# Fitting a nanobody to an archaeal dihydroneopterin aldolase

How does a binder grip a surface where oily rings sit among polar and charged groups? It has to cover the rings closely without stranding their neighbours away from water or a hydrogen-bond partner. This site on an archaeal dihydroneopterin aldolase poses that problem across helices, strands and loops. All structures and binding outcomes here come from computation, not experiment.

Target sequence: MDIEDRYFKNISSRERVIFEGAITMGALFHQFVGTPVNSENAETLEKSIKEAMELQPCIEEVEVKIDRKMLEEAKSKFNYVSLNGDMLDIRVVSKYADKKAVLRMEYIEELKYPLMYVEDINE

Starting nanobody: EVQLVESGGGVVQPGGSLRLSCAASGFTFSSSNMSWVRQAPGKGPEWVSSIYAVAGLTLYADSVKGRFTISRDNSKNTLYLQMNSLRPEDTALYYCARDEDIQEVLEEVDGGLHSSQGTLVTVSS

The predicted pose of the binder on its target:
């Protein structure tokens, strides 16, 4: 409580859920991009990312999908590839007090870019 | 200068155990994601396991899952691989790598140009 009043009193609960969701999404991207992945371990990696990120403050739910088509197309001679942002489809739900935010990361073909954005904020 | 020195290999019978170590220097170990890779005689190198700087997150190749445990001690700048229930197919030279370098390491190992000698694990019947 003293910490909340000292360090977070200048932002609303709405701002707080966006902040916590965004920092979690950014941390996820920087921690996992570059990791070895292949068809055999993609599902395990999805579950591991979900479990790790759901432990973060104010995070209610994380869903991660690694695009299997892009994974197969990115073949290397060593039977795995380095995970990159283009392959990731991520949904993060953050919660604080009575606010929830849904943040997304998805590859946008028109932009040729894995866009991170706030999809929805309720209450 | 980044240096990684593997050790702990040896000869064991099937079903035995070994613990490999990787001593790291020349970079901020505690913020680096790390991997073990291996190369069996006559085969190309393969990825074995990764551990993330974020505590508790680990990933394994299916061939070793449930038998191997990757770990790290940031106070000693050391990466470990505990290998249990060893099988003859685990016979290989084992190398550690930073995840950011893993592609280069694998290409160097495949080409016989990698500067690290690795640590040899032999599982013999």
């Amino acid at each position: 409580m003293d910490i909340e009043d000292r360090y977070f009193k200048n932002i609303s609960s709405r701002e707080r859920v966006i902040f916590e969701g965004a920092i979690t999404m950014g941390a996820l991207f920087h921690q996992f991009v570059g990791t070895p992945v292949n068809s055999e371990n993609a599902e395990t990696l999805e579950k591991s990312i979900k479990e790790a990120m759901e432990l973060q403050p104010c995070i209610e739910e994380v869903e991660v999908k690694i695009d299997r088509k892009m994974l197969e197309e990115a073949k290397s001679k060593f039977n795995y590839v380095s995970l990159n942002g283009d392959m990731l489809d991520i949904r993060v739900v953050s919660k604080y007090a009575d606010k929830k935010a849904v943040l997304r990361m998805e590859y946008i073909e028109e932009l040729k870019y894995p866009l991170m954005y706030v999809e929805d904020i309720n209450e | 200068e980044v240096q990684l020195v593997e050790s702990g290999g040896g000869v064991v019978q099937p079903g035995g155990s070994l613990r490999l170590s990787c001593a790291a220097s020349g970079f901020t170990f505690s913020s680096s994601n790390m991997s073990w890779v291996r190369q069996a005689p006559g085969k190309g190198p393969e990825w074995v396991s990764s551990i993330y700087a974020v505590a508790g997150l680990t990933l394994y190749a299916d061939s070793v899952k449930g038998r191997f445990t990757i770990s790290r001690d940031n106070s000693k700048n050391t990466l470990y691989l505990q290998m249990n229930s060893l099988r003859p197919e685990d016979t290989a030279l084992y190398y550690c790598a930073r995840d950011e370098d893993i592609q280069e390491v694998l290409e160097e190992v495949d080409g016989g140009l990698h500067s690290s000698q690795g640590t040899l694990v032999t599982v013999s019947s």

Numbering is sequential along each chain and follows no antibody scheme. Each candidate carries substitutions in the binder and is compared with the baseline, the best design so far.

## Tyr52Phe

Binder Tyr52, in the CDR2 loop, rests against target Phe32 and Thr35 and hydrogen-bonds to the latter. According to the prediction, Tyr52Phe makes the binder no better or worse at holding the target, so tyrosine stays. Phenylalanine loses the hydrogen bond, keeps both packing partners and adds target Gln31, suggesting that the hydroxyl is dispensable.

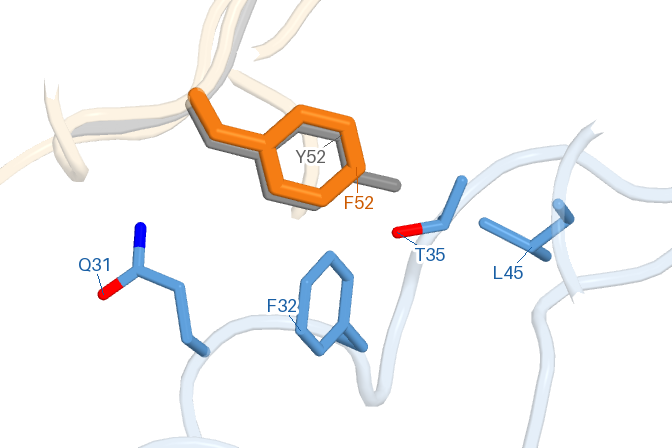
Tyr52Phe, with the old side chain gray, the new one orange, and target Gln31, Phe32, Thr35 and Leu45 blue. In every panel, a dashed line is a polar contact in that particular model; a bond that most other predictions lack is treated as absent in the text.

## Tyr52Leu

This substitution removes both ring and hydroxyl from the same spot beside target Phe32 and Thr35. Tyr52Leu is a predicted gain for binding and becomes the baseline. Leucine touches both residues, and binder Ser50 now meets target Pro36. A smaller hydrophobic side chain may let the surfaces settle closer.

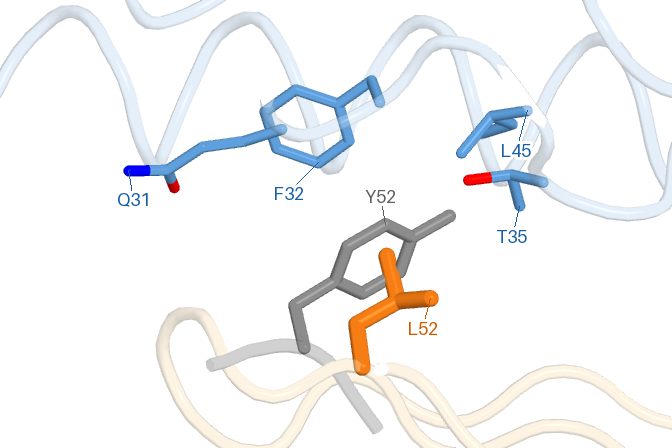
Tyr52Leu beside target Gln31, Phe32, Thr35 and Leu45.

## Leu52Tyr, Val54Ile and Gln103Glu

Binder Leu52 contacts target Phe32 and Thr35, while Val54 contacts target Gln31 and Phe32. In CDR3, Gln103 touches target Phe78 and hydrogen-bonds to Tyr80. With all three substitutions, the complex is expected to be less stable, and none is kept. Tyrosine regains its hydrogen bond, isoleucine touches only target Gln31, and glutamate bonds to target Ser82 instead. Undoing Tyr52Leu probably contributes to the loss.

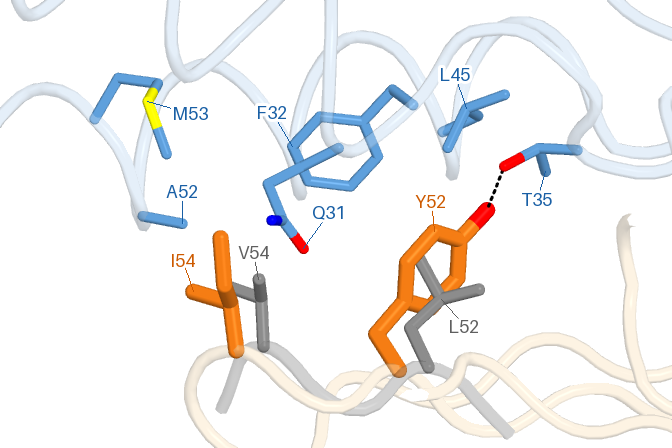
Leu52Tyr and Val54Ile among target Gln31, Phe32, Thr35 and nearby residues.

## Leu52Asn, Leu57Phe and Leu106Trp

Three binder leucines change: Leu52 on target Phe32 and Thr35, Leu57 on target Ser48, and Leu106 on target Phe78 and Tyr80. Modelled binding moves downward, so the baseline stands. The pose shifts, and although both new rings reach additional target residues, Asn52 only grazes target Gln31. Binder Trp47 also loses its backbone hydrogen bond to target Asn79. Lost hydrophobic packing at position 52 is plausibly involved, but the effects cannot be separated.

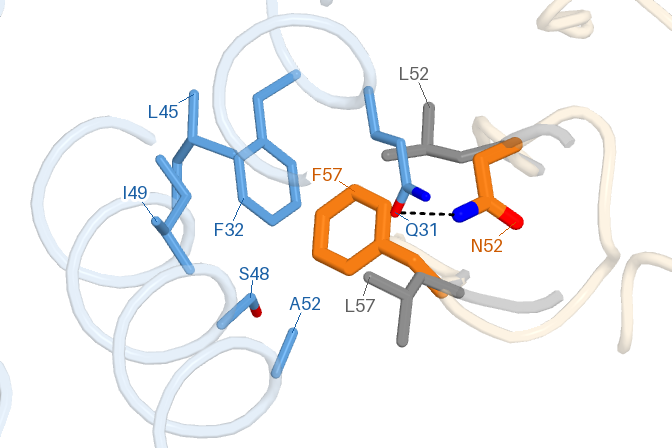
Leu57Phe and Leu52Asn near target Gln31, Phe32, Ser48 and Ala52, with the old binder overlaid on the new pose.

## Ser35Trp

Binder Ser35, just after CDR1, lightly brushes target Pro36. Predicted binding strength for Ser35Trp is lower than for the baseline, so serine stays. Tryptophan reaches target Pro36 and Tyr80, but binder Asn33 loses its hydrogen bond to target Gln31, Ile102 its contact with target Tyr80, and Glu107 its salt bridge to target Lys77. The added bulk seems to disturb the surrounding fit.

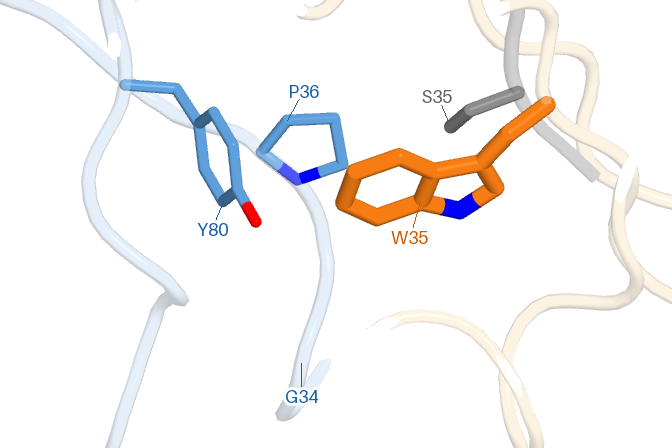
Ser35Trp with target Gly34, Pro36 and Tyr80.

## Ser35Arg, Ile102Tyr and Glu107Ser

Binder Ser35 sits by target Pro36, Ile102 lies against target Tyr80, and Glu107 engages target Lys77 and Phe78. The prediction is that these substitutions make the binder far worse at holding the target, and they are dropped. No reliable pose emerges, so contacts cannot tell us why.

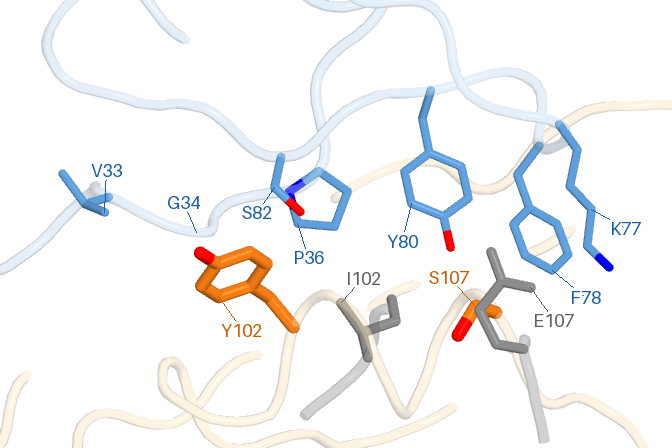
Ile102Tyr and Glu107Ser with target Pro36, Lys77, Phe78, Tyr80 and nearby residues.

## Leu106His

Binder Leu106 leans on the loop rings of target Phe78 and Tyr80. Leu106His is computed to be binding-neutral and is not adopted. Histidine keeps both contacts, which may explain the tolerance, although binder Ser50 leaves target Pro36 and binder Gln103 loses its hydrogen bond.

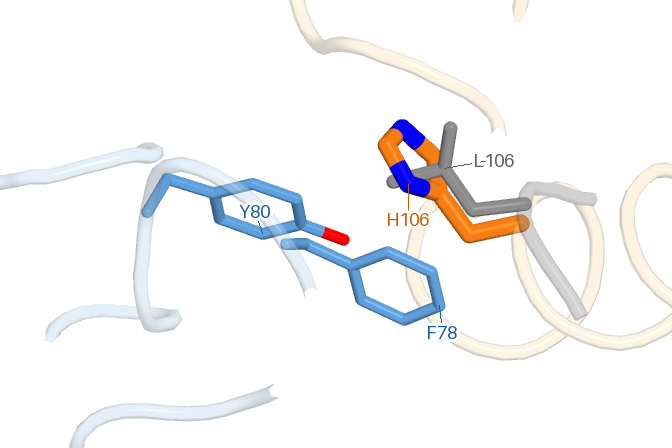
Leu106His against target Phe78 and Tyr80.

## Ala53Val, Gln103Glu and Val105Ile

Binder Ala53 and Val105 make no consistent target contact, whereas Gln103 engages target Phe78 and Tyr80. If the binder acquires these substitutions, the complex is predicted to be about as stable as before, leaving the baseline unchanged. Val53 skims target Gln31, Glu103 has a backbone hydrogen bond with target Tyr80, and Ile105 still finds no partner. The extra carbons apparently have little to cover.

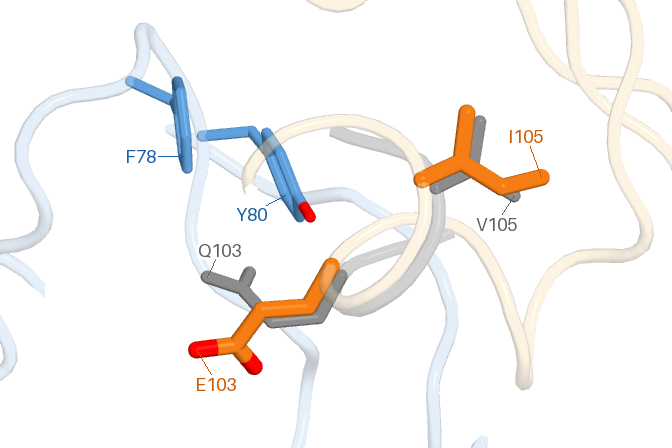
Gln103Glu and Val105Ile with target Phe78 and Tyr80.

## Leu106Val

Leu106Val shortens the binder side chain facing target Phe78 and Tyr80. Per the model, binding moves upward, and this candidate becomes the baseline. Valine keeps both rings, even as binder Glu107 loses its salt bridge and Ser50 its packing against target Pro36. A compact, branched shape may fit better, though the contacts alone do not explain the gain.

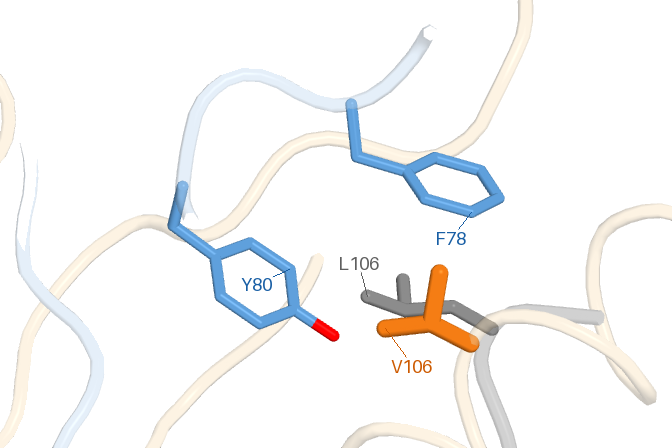
Leu106Val against target Phe78 and Tyr80.

## Val54Ile

In this baseline, binder Val54 touches target Gln31 and Ala52. Computed binding strength for Val54Ile seems level with the baseline, so valine remains. Isoleucine keeps target Gln31 and trades Ala52 for Phe32, apparently an even exchange.

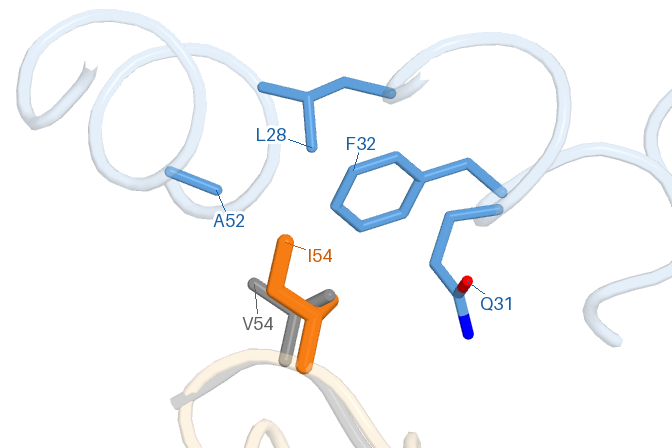
Val54Ile among target Leu28, Gln31, Phe32 and Ala52.

## Asp99Pro

Binder Asp99, near the start of CDR3, lightly touches the target strand from Gly34 to Pro36. According to the prediction, Asp99Pro makes the binder much worse at holding the target, and it is discarded. Proline grazes only target Gly34. So small a contact change hardly explains the loss, but proline restricts the backbone and lacks an amide hydrogen, so it may distort the loop.

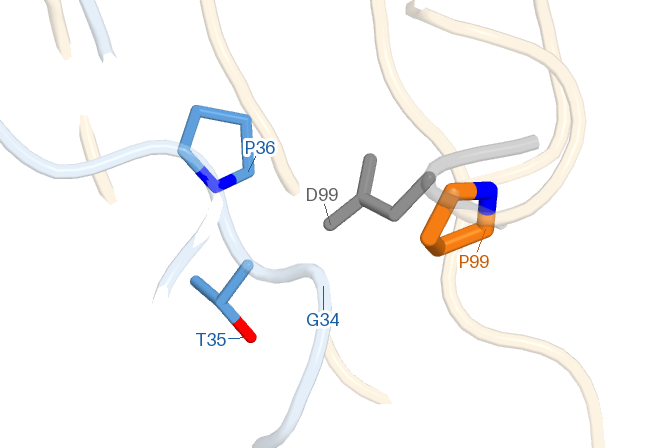
Asp99Pro alongside target Gly34, Thr35 and Pro36.

## Ser35Thr

Ser35Thr adds a methyl group where the binder just reaches target Pro36. It is a predicted loss for binding, so serine is retained. Threonine makes the same faint contact, while binder Leu59 parts from target Thr44. Together with the tryptophan result, this suggests that the position has little spare room.

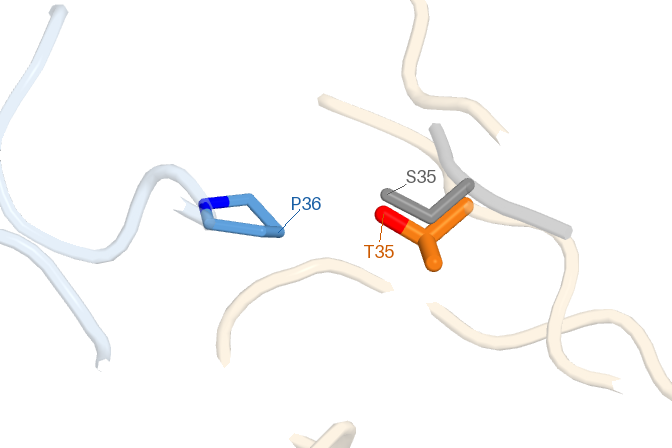
Ser35Thr next to target Pro36.

## Ser50Ala, Leu57Phe and Gln103Asn

Binder Leu57 rests on target Ser48, while binder Ser50 and Gln103 only brush target Pro36 and Tyr80, respectively. With these substitutions, the complex is expected to be more stable, and all three enter the baseline. Phe57 spreads across target Ser48, Glu51 and Ala52, and Asn103 hydrogen-bonds to target Tyr80 and Ser82. Ala50 stays in marginal contact. Either the broader packing or the new bonds could be helping.

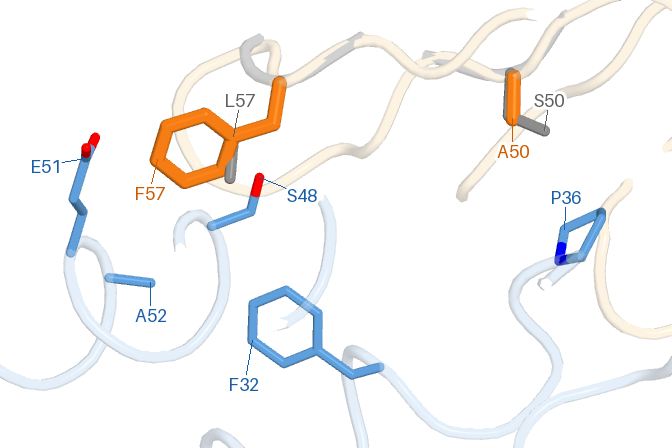
Leu57Phe and Ser50Ala with target Phe32, Pro36, Ser48, Glu51 and Ala52.

## Phe57Leu

This reversal removes only the binder ring lying on target Ser48, Glu51 and Ala52. Modelled binding moves sharply downward, so phenylalanine stays. Leucine scarcely reaches target Ser48, and binder Asp110 loses contact with target Phe78. The ring therefore matters in this background, probably because it spans helix surface that leucine cannot cover.

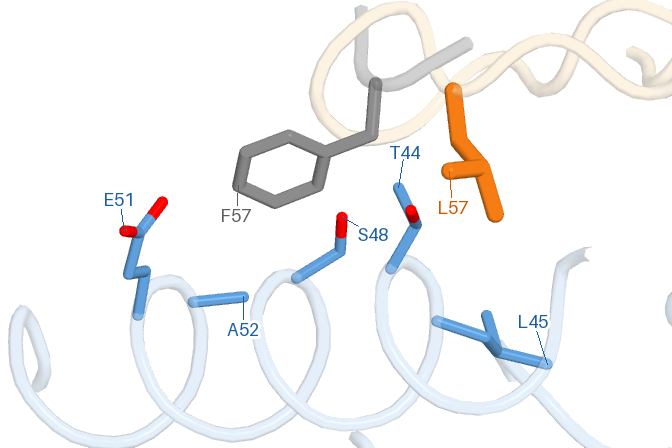
Phe57Leu beside target Thr44, Leu45, Ser48, Glu51 and Ala52.

## Glu107Asp

In the current baseline, binder Glu107 forms a salt bridge with target Lys77 and lies against Phe78. Predicted binding strength for Glu107Asp is about level with the baseline, and glutamate is kept. The shorter acid loses the bridge and only skims the ring. The ion pair may be worth little because water competes for both charges.

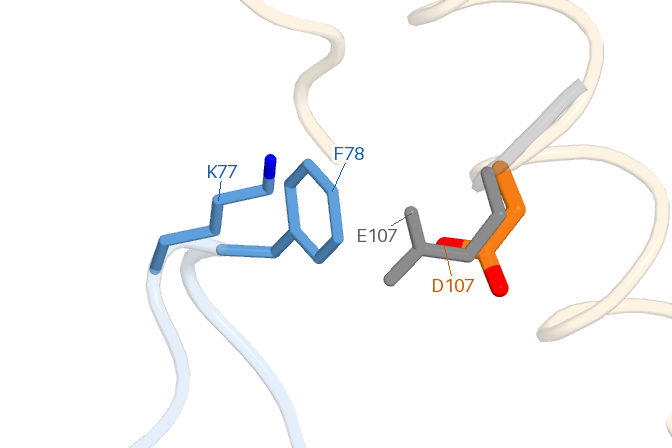
Glu107Asp near target Lys77 and Phe78.

## What this target wants from a binder

The best design carries Ser50Ala, Tyr52Leu, Leu57Phe, Gln103Asn and Leu106Val. It is predicted to bind far better than the start, with a confidently modelled interface.

Final sequence: EVQLVESGGGVVQPGGSLRLSCAASGFTFSSSNMSWVRQAPGKGPEWVSAILAVAGFTLYADSVKGRFTISRDNSKNTLYLQMNSLRPEDTALYYCARDEDINEVVEEVDGGLHSSQGTLVTVSS

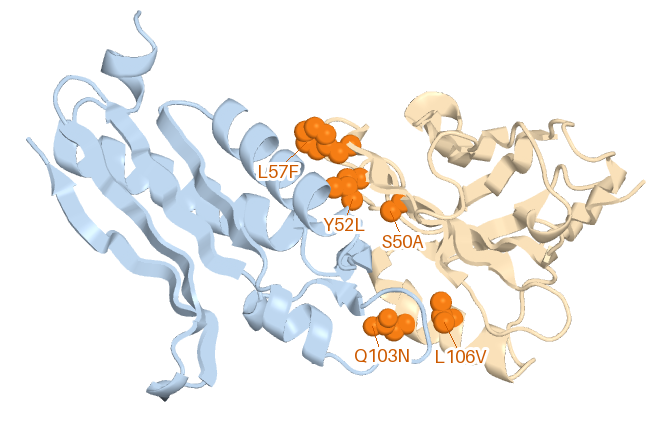
The final complex, with the target pale blue, the binder pale orange, and side chains that differ from the start as orange spheres.

The predictions favor hydrophobic side chains sized to each spot. Binder position 52 prefers leucine to an aromatic ring against target Phe32 and Thr35. Position 57 prefers phenylalanine across target Ser48, Glu51 and Ala52. Position 106 does best with compact valine against target Phe78 and Tyr80.

Binder Pro45, Trp47, Ile102 and Asp110 also help cover those two rings, and Leu59 lies along the target helix. Binder Asn33 and Asn103 supply hydrogen bonds, though no candidate isolates their worth. Positions 54 and 107 tolerate conservative substitutions.

The predictions argue against enlarging binder Ser35 or putting proline at position 99, and a polar residue at 52 is suspect. They also discourage chasing contacts for their own sake, since a larger side chain can gain neighbours while costing the fit elsewhere.